# Fitting a nanobody to the helices and loops of CoaBC

How do you grip a surface that mixes charge with grease? This site on CoaBC, the bifunctional phosphopantothenoylcysteine decarboxylase/phosphopantothenate–cysteine ligase from Bacteroidota, sets acidic and nonpolar helical residues beside a lysine-rich stretch. Any polar group that a binder covers loses water and needs a new partner.

Target sequence: MNQESFKGKTVLLTAGPTQEPIDPVRFIGNHSTGKMGYALAECFAQRGATVQLVAGPTNLHAHHANITVTNVTTADEMYAAVLEHADAADILIFAAAVADYKPKVTAEKKIKKSGNELTIELVKNVDIAAALGQRKKPGQFSVGFALETHNENTNAREKLHKKNLDMIVLNSLNDAGAGFRHDTNKITVIEQEATTAFELKPKSEVAQDIVNLIWDRLHG

Starting nanobody (VHH): QVQLQESGGGLVQPGGSLRLSCAASGFTFYDYLMSWVRQAPGEGREWVSSISAYRNITFYAKSVKGRFTIARDNVKNTLYLLMDSLKSDDTAVYYCAKLGNSWDSSLDSWGQGTQVTVSS

This is the structural model for those sequences.
Amino acid sequence: MNQESFKGKTVLLTAGPTQEPIDPVRFIGNHSTGKMGYALAECFAQRGATVQLVAGPTNLHAHHANITVTNVTTADEMYAAVLEHADAADILIFAAAVADYKPKVTAEKKIKKSGNELTIELVKNVDIAAALGQRKKPGQFSVGFALETHNENTNAREKLHKKNLDMIVLNSLNDAGAGFRHDTNKITVIEQEATTAFELKPKSEVAQDIVNLIWDRLHG
Amino acid sequence: QVQLQESGGGLVQPGGSLRLSCAASGFTFYDYLMSWVRQAPGEGREWVSSISAYRNITFYAKSVKGRFTIARDNVKNTLYLLMDSLKSDDTAVYYCAKLGNSWDSSLDSWGQGTQVTVSS
């Protein structure tokens, strides 16, 4: 395994889900654990990078002195925290599972049942990767994440252009197949002129593959 | 229709202070993260500060942290920026912004801006 150094580089990384409150006790979010984002943060830190980790709600903890964690809850908070660190970053990695939608109105008190049904109006959340793509500085390297679905190669390259990303990492939907542990992942990395497929492996090894590929693109 | 109207800019000497205000209407102000963004002549827009909905969590650009204070009044639908220890580099038009979820800049919600000039 090549341990090529990121000393002197700053990595801004998002991880985990967001939680979009409906009322003080309930929220809309997804089931992301944040494991992939934390594995990336640890891998970069082990290779000498300074890591700014903007983390949604998870049960995970970062253990490396080079990692600074900013804990957020909502997509809007994650966006503001990303803005706070973005100008200093050499590498931006959007690995968080940001909720696509949020309640249009959040109740100050728990919503009580007043009938047989409850309707919640939703609006789109900020697309953090797209927003940062519009303000991307020369020399910044950016990576997005997406779920691999039908025909995702074509959709991923469109997202590269629309979001001004250098790479998109596609996660396989079937990597948790029957009998397999949740600690593994299978990815395909999409670039403008390249597609790189990797085998199913532990998330720590997947993180090494991504970090190695980024190192190669930055150095030649 | 979203409307944001900034005020409180002016000419100030280095080390001085200003308080910017932004009156908001046409949306549920309480539900949105709000930001200040500035633009110096010949430069792109620079994010300055944000304050979250509900819990009032604040975020600052490194260039202003410790000198500027963002605040909101959800009863008056007003966003504030208290600027202390002003420097010449703070000279810019300051915009109040609702951070949108749009890829298309035509859907951004911005005010007209207020000029802040710091000169000796």
């Amino acid at each position: 395994m090549n341990q090529e150094s990121f000393k002197g580089k700053t990595v801004l990384l998002t991880a985990g889900p967001t939680q979009e409150p409906i009322d003080p006790v309930r929220f809309i979010g997804n089931h992301s654990t944040g494991k992939m984002g934390y594995a990336l943060a640890e891998c970069f830190a082990q290779r000498g990078a300074t890591v700014q980790l903007v983390a949604g709600p998870t049960n995970l903890h970062a253990h490396h002195a080079n990692i600074t964690v900013t804990n957020v809850t909502t997509a809007d908070e994650m966006y503001a925290a990303v803005l706070e660190h973005a100008d200093a970053a050499d590498i931006l990695i959007f690995a968080a599972a940001v909720a696509d939608y949020k309640p249009k109105v959040t109740a100050e008190k728990k919503i009580k049942k007043s009938g047989n049904e409850l309707t919640i109006e939703l609006v789109k959340n900020v697309d953090i990767a797209a927003a940062l793509g519009q303000r991307k500085k020369p020399g910044q390297f950016s990576v997005g994440f997406a779920l691999e679905t039908h025909n995702e190669n074509t959709n991923a390259r469109e997202k590269l252009h629309k979001k001004n990303l250098d790479m998109i990492v596609l996660n396989s939907l079937n990597d948790a197949g029957a009998g397999f542990r949740h600690d593994t992942n299978k990815i395909t990395v999409i670039e403008q002129e390249a597609t790189t497929a990797f085998e199913l492996k532990p998330k720590s090894e997947v993180a090494q593959d991504i970090v190695n590929l980024i190192w190669d693109r930055l150095h030649g | 229709q979203v409307q944001l109207q900034e005020s409180g800019g002016g000419l100030v000497q280095p080390g001085g202070s200003l308080r910017l205000s932004c009156a908001a209407s046409g949306f549920t102000f309480y539900d949105y993260l709000m930001s200040w963004v500035r633009q110096a002549p010949g430069e792109g827009r620079e994010w300055v500060s944000s304050i979250s909905a509900y819990r009032n969590i604040t975020f600052y650009a490194k260039s202003v942290k410790g000198r500027f204070t963002i605040a909101r009044d959800n009863v008056k639908n007003t966003l504030y920026l208290l600027m202390d220890s002003l420097k010449s580099d703070d000279t810019a038009v300051y915009y109040c912004a609702k951070l949108g979820n749009s890829w298309d800049s035509s859907l951004d919600s911005w005010g007209q801006g207020t000029q802040v000039t710091v000169s000796s």

Numbering runs sequentially along each chain, without an antibody scheme. Every structure and binding outcome here is computed, and none is measured. Each design in this ranked series modifies the baseline, the best design so far, and is compared with it.

## 1. Asp31Ser

Asp31, in the binder's first binding loop (CDR1), only grazes target Lys104, Val105 and Thr106. With Asp31Ser, predicted binding rises sharply, and this becomes the baseline.

Ser31 hydrogen-bonds to the backbone of target Thr106. Binder Thr28 also settles against target Val105, and binder Tyr32 bonds to the backbone of target Lys104. A small, neutral hydroxyl probably suits this loop better than a carboxylate.

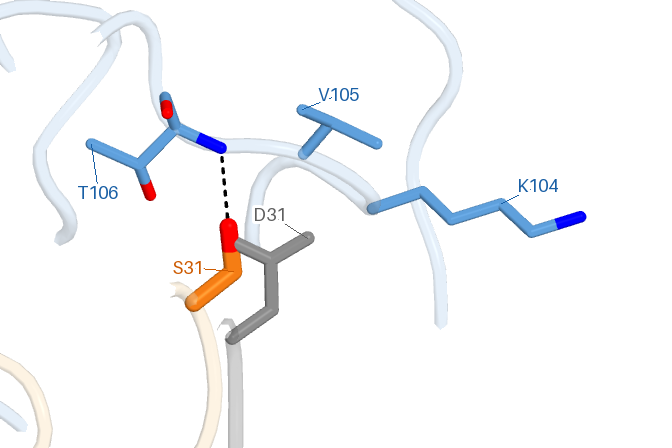
Asp31Ser beside target Lys104, Val105 and Thr106, with the old side chain gray, the new one orange and target residues blue. Only one of the repeated predictions is pictured each time, with dashes for its possible hydrogen bonds; the description keeps to bonds found in a majority of the models.

## 2. Tyr30Arg and Ser106Pro

Binder Tyr30 rests against target Glu108, while Ser106 in CDR3 has no steady partner. This variant is predicted to bind more tightly than the baseline, so both replacements carry forward.

Arg30 adds a salt bridge to Glu108 and a hydrogen bond to the backbone of target Thr106, and binder Tyr54 now meets target Thr73 and Thr74. Pro106 makes no lasting contact but may stiffen its loop. Either replacement could be responsible.

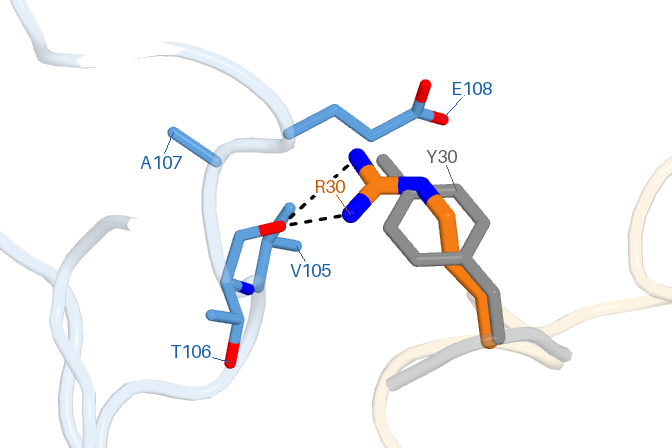
Tyr30Arg beside the target loop from Val105 to Glu108.

## 3. Ser31Asp

Binder Ser31, hydrogen-bonded to the backbone of target Thr106, returns to aspartate. The replacement severely undermines the modelled interaction, and Ser31 stays.

The nanobody shifts, leaving Asp31 just brushing target Lys102 and Lys104. Binder Thr28, Arg30 and even distant Tyr60 lose contacts, suggesting that this position helps seat the whole binder.

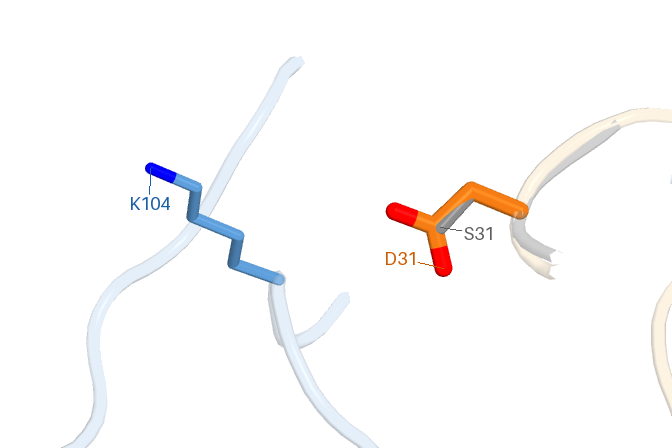
Ser31Asp near target Lys104, with the old binder laid onto the new pose.

## 4. Arg30His

Binder Arg30 pairs with target Glu108 and bonds to the backbone of target Thr106. With histidine here, predicted binding stays about level, and the baseline is unchanged.

His30 lies against Glu108 without either polar link, so those links apparently add little.

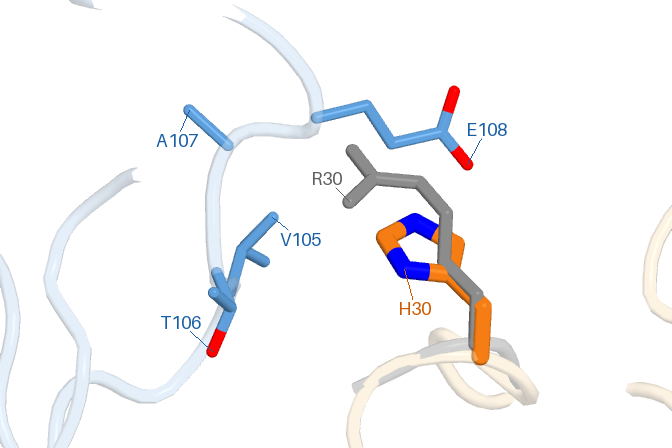
Arg30His beside target Val105, Thr106, Ala107 and Glu108.

## 5. Ser31Asp and Tyr32Ala

In CDR1, Ser31 bonds to target Thr106 and Tyr32 leans on target Lys102. The double variant is expected to bind far less tightly than the baseline and is dropped.

The pose moves, Ala32 finds no steady partner, and binder Thr28 and Tyr60 lose contacts. Asp31 keeps the bond to the Thr106 backbone, so aspartate's trouble may lie in its charge or the cost of shedding water.

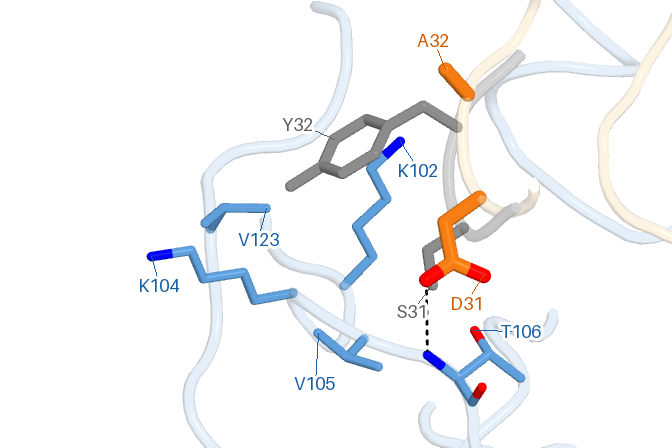
Ser31Asp and Tyr32Ala near target Lys102, Lys104, Val105 and Thr106.

## 6. Tyr54Lys

Tyr54 in CDR2 covers target Pro21, Thr73 and Thr74. Replacing it with lysine weakens the predicted interaction, so tyrosine remains.

Lys54 makes no stable contact. A broad ring probably fits this patch better than a flexible, charged chain.

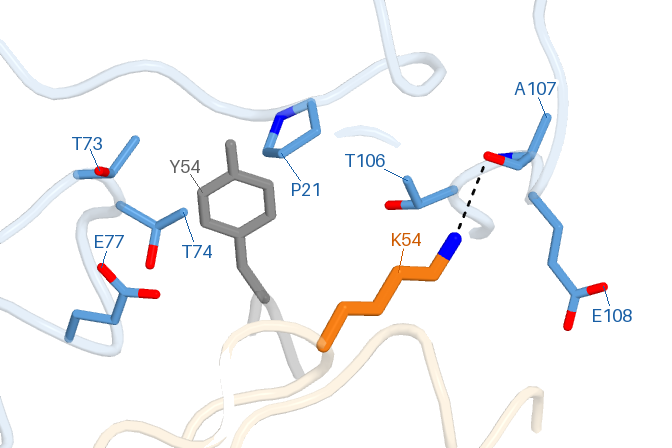
Tyr54Lys near target Pro21, Thr73, Thr74 and Glu77.

## 7. Leu33Arg

Leu33 in CDR1 sits against target Asp76. With Leu33Arg, computed binding falls steeply, and the baseline stands.

No reliable pose emerges, so there are no new contacts to read. Despite the nearby acids, arginine may simply not fit the space that leucine fills.

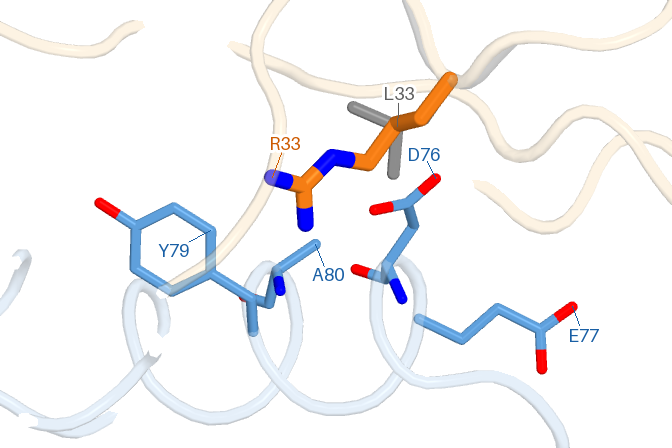
Leu33Arg laid onto the earlier pose, beside target Asp76, Glu77, Tyr79 and Ala80.

## 8. Ser31Leu and Tyr32Glu

Binder Ser31 bonds to the target's Thr106 backbone, and binder Tyr32 touches target Lys102. This variant is predicted to bind less tightly and is set aside.

In a shifted pose, Leu31 touches Thr106 without the hydrogen bond, and Glu32 approaches target Asp76. Binder Thr28 and Arg30 lose contacts, though binder Trp103 gains target Arg135. Extra bulk and repulsion between acids could both contribute.

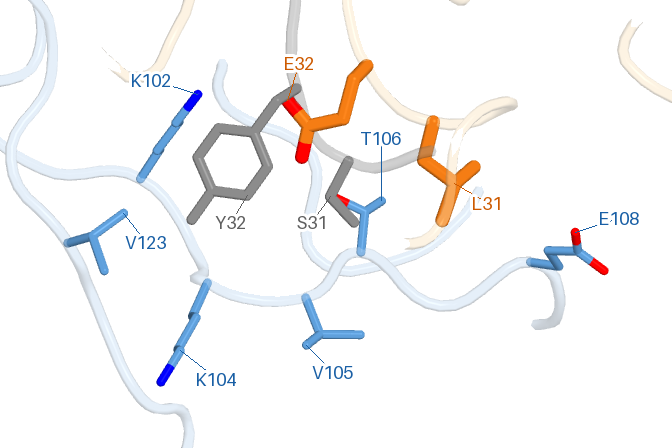
Ser31Leu and Tyr32Glu near target Lys102, Lys104, Thr106 and Glu108.

## 9. Arg55Ala and Phe59Tyr

In CDR2, Arg55 hydrogen-bonds to target Thr73, and Phe59 spans target Glu77, Ala80, Ala81 and Glu84. Together the replacements greatly weaken the predicted interaction, and neither is kept.

The binder cannot be placed with confidence. Alanine cannot make arginine's side-chain bond, and tyrosine's hydroxyl may crowd the helix, but these effects cannot be separated.

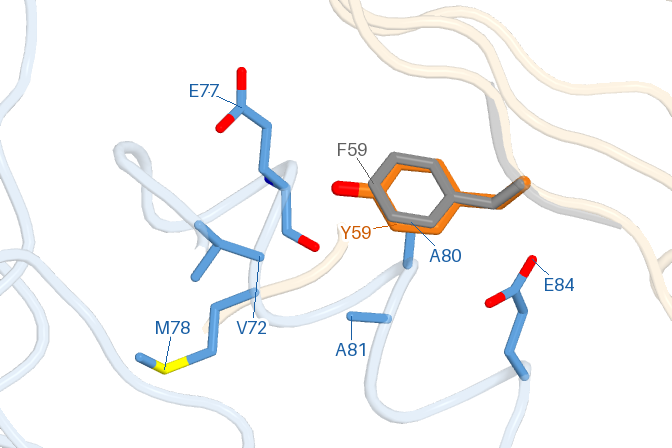
Phe59Tyr laid onto the earlier pose, beside target Glu77, Ala80, Ala81 and Glu84.

## 10. Ser31Gly and Leu33Gly

Binder Ser31 and Leu33 engage target Thr106 and Asp76, respectively. With glycine at both positions, predicted binding drops sharply, leaving the baseline in place.

The Gly31 backbone bonds to target Lys102, the Gly33 backbone bonds to Asp76, and binder Ile57 meets target Glu77. These gains presumably cannot offset the missing side chains and a floppier loop.

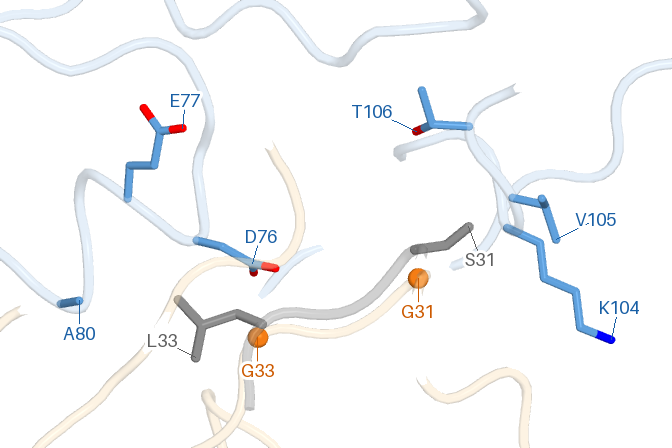
Ser31Gly and Leu33Gly near target Asp76, Glu77, Lys104 and Thr106.

## 11. Ser31Lys and Leu33Glu

The same binder residues, facing target Thr106 and Asp76, now take on charges. The variant is modelled as binding far less tightly and is discarded.

Its pose is uncertain. Glutamate beside Asp76 would plausibly be repelled, and lysine may be too long for serine's place.

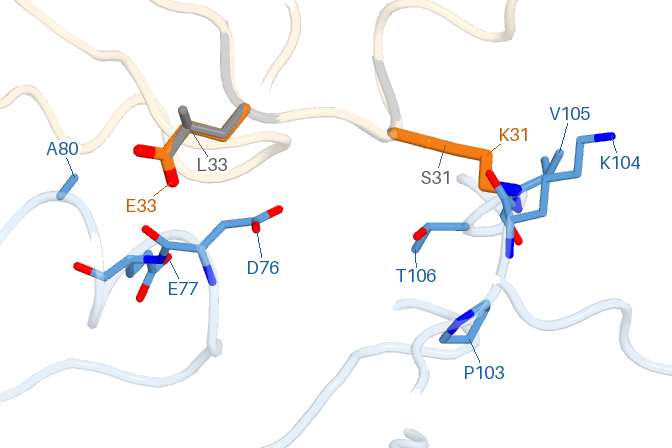
Ser31Lys and Leu33Glu laid onto the earlier pose, near target Asp76, Glu77, Lys104 and Thr106.

## 12. Ile57Arg and Leu107Phe

Ile57 in CDR2 only skims target Glu77, and Leu107 in CDR3 has no regular contact. The pair reinforces the predicted interaction and joins the baseline.

Arg57 forms a salt bridge with Glu77 and bonds to the backbone of target Asn71. Phe107 meets target Tyr79, while binder Asn101 reaches target Val123. Charge pairing and aromatic packing may both help.

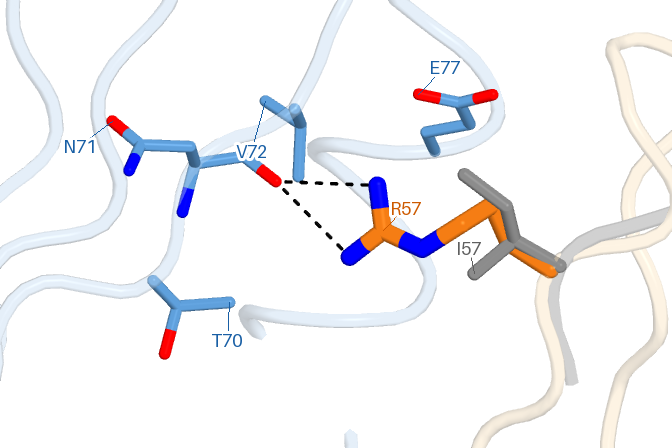
Ile57Arg beside target Thr70, Asn71, Val72 and Glu77.

## 13. Ser52His and Asn101Gly

Ser52 in CDR2 touches target Glu77, and Asn101 in CDR3 touches target Val123. With both replaced, predicted binding goes down, so neither change survives.

His52 bonds to target Thr74 and presses against target Asp76 and Glu77, while Gly101 grazes target Lys124 through Val126. However, binder Tyr54 loses Thr74 and binder Phe107 loses target Tyr79, which may outweigh the gains.

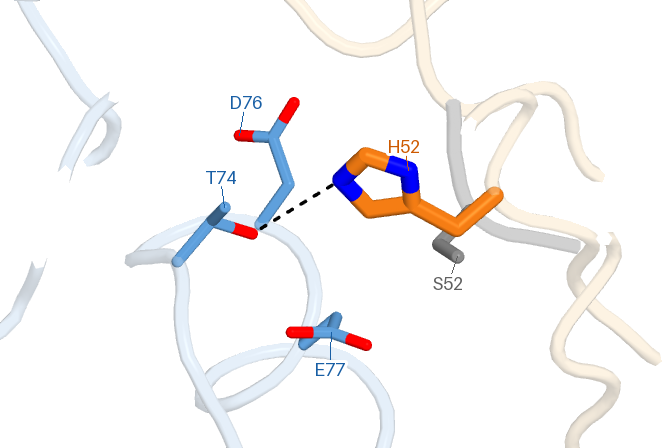
Ser52His beside target Thr74, Asp76 and Glu77.

## 14. Phe59Trp and Pro106Tyr

Binder Phe59 lies on the target helix around Ala80, and binder Pro106 by now contacts target Tyr79 and Ala131. This variant is expected to bind less tightly than the baseline and is not retained.

Trp59 keeps the same partners, Tyr106 moves to target Leu83, and binder Tyr54 loses its whole patch. Either larger ring might nudge CDR2 out of place.

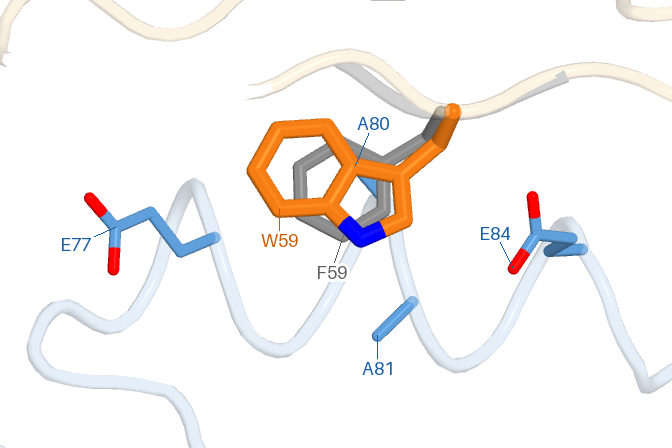
Phe59Trp against target Glu77, Ala80, Ala81 and Glu84.

## 15. Ser105Gly

Ser105 in CDR3 has no consistent target partner. Glycine leaves the modelled interaction essentially undisturbed, and the baseline keeps serine.

Gly105 brushes target Gln134, and binder Trp103 picks up target Asp127. The serine side chain seems to matter little.

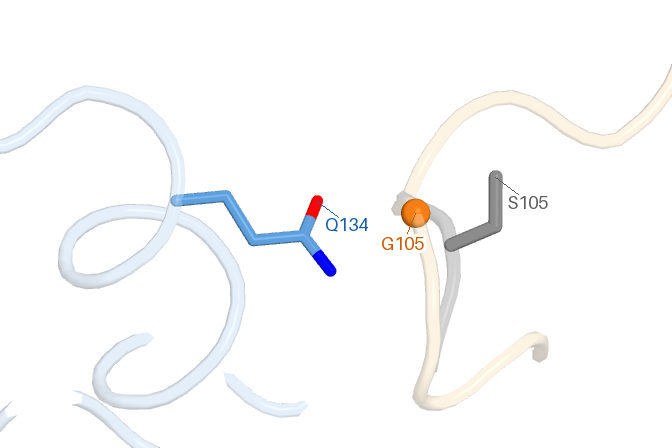
Ser105Gly near target Gln134.

## 16. Tyr32Ala

Binder Tyr32 currently hydrogen-bonds to the backbone of target Lys104. With Tyr32Ala, predicted binding holds roughly steady, and the baseline stays.

Ala32 has no steady contact, so the ring appears dispensable here. That fits Ser31Asp being the main problem in design 5.

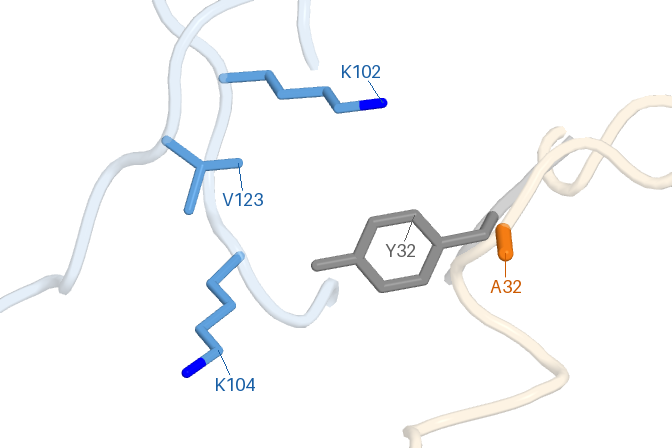
Tyr32Ala near target Lys102, Lys104 and Val123.

## 17. Trp103Pro

Trp103 in CDR3 rests on target Asp100 and Lys124 and bonds to the backbone of target Asn125. Proline strengthens the predicted interaction and is kept.

The Pro103 backbone bonds to target Gln134, as tryptophan's does in the starting design. Binder Tyr32 regains target Lys102, while binder Ser52 and Asn101 lose target Glu77 and Val123, respectively. The contacts alone do not explain the gain, though proline may steady the loop.

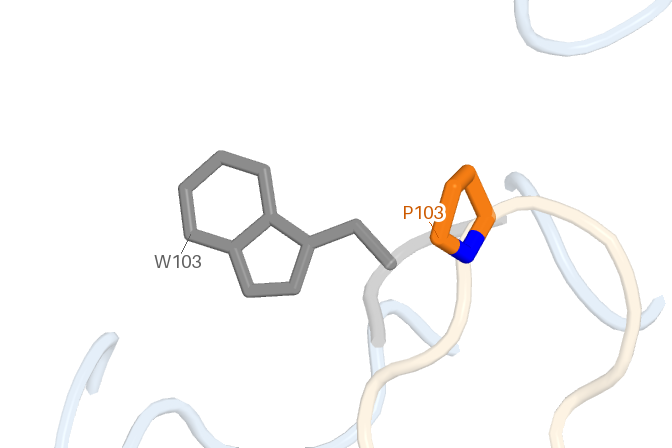
Trp103Pro, with the old binder laid onto the new pose and no target residue close enough to draw.

## What this target wants from a binder

Design 17 ranks best overall, with a confidently modelled interface and far better predicted binding than the start. It carries Tyr30Arg, Asp31Ser, Ile57Arg, Trp103Pro, Ser106Pro and Leu107Phe.

Final sequence: QVQLQESGGGLVQPGGSLRLSCAASGFTFRSYLMSWVRQAPGEGREWVSSISAYRNRTFYAKSVKGRFTIARDNVKNTLYLLMDSLKSDDTAVYYCAKLGNSPDSPFDSWGQGTQVTVSS

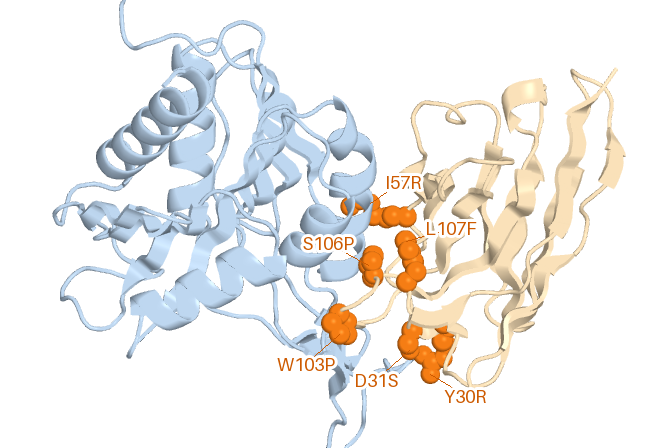
The final complex, with the target pale blue, the binder pale orange and side chains that differ from the start as orange spheres.

The predictions favor a small, neutral hydrogen-bonding residue at binder position 31, facing the backbone of target Thr106. They also favor leucine at binder position 33 against target Asp76, and a tyrosine ring at 54 over target Pro21, Thr73 and Thr74. Binder Trp47, Phe59 and Tyr60 line the acidic helix, and binder Arg55 holds target Thr73, although Arg55 and Phe59 are tested only in double replacements.

In CDR3, the predictions favor proline at 103. Binder Arg57, paired with target Glu77, belongs to a favored double replacement, as do binder Pro106 and Phe107, so their individual worth is unresolved. Binder positions 30, 32 and 105 tolerate histidine, alanine and glycine, respectively.

The predictions argue against aspartate at binder position 31, arginine at 33 and lysine at 54. Less directly, they disfavor paired glycines in CDR1 and extra bulk at 52, 59 or 106. Even on this charged surface, they appear to reward an opposite charge only where the side chain also fits.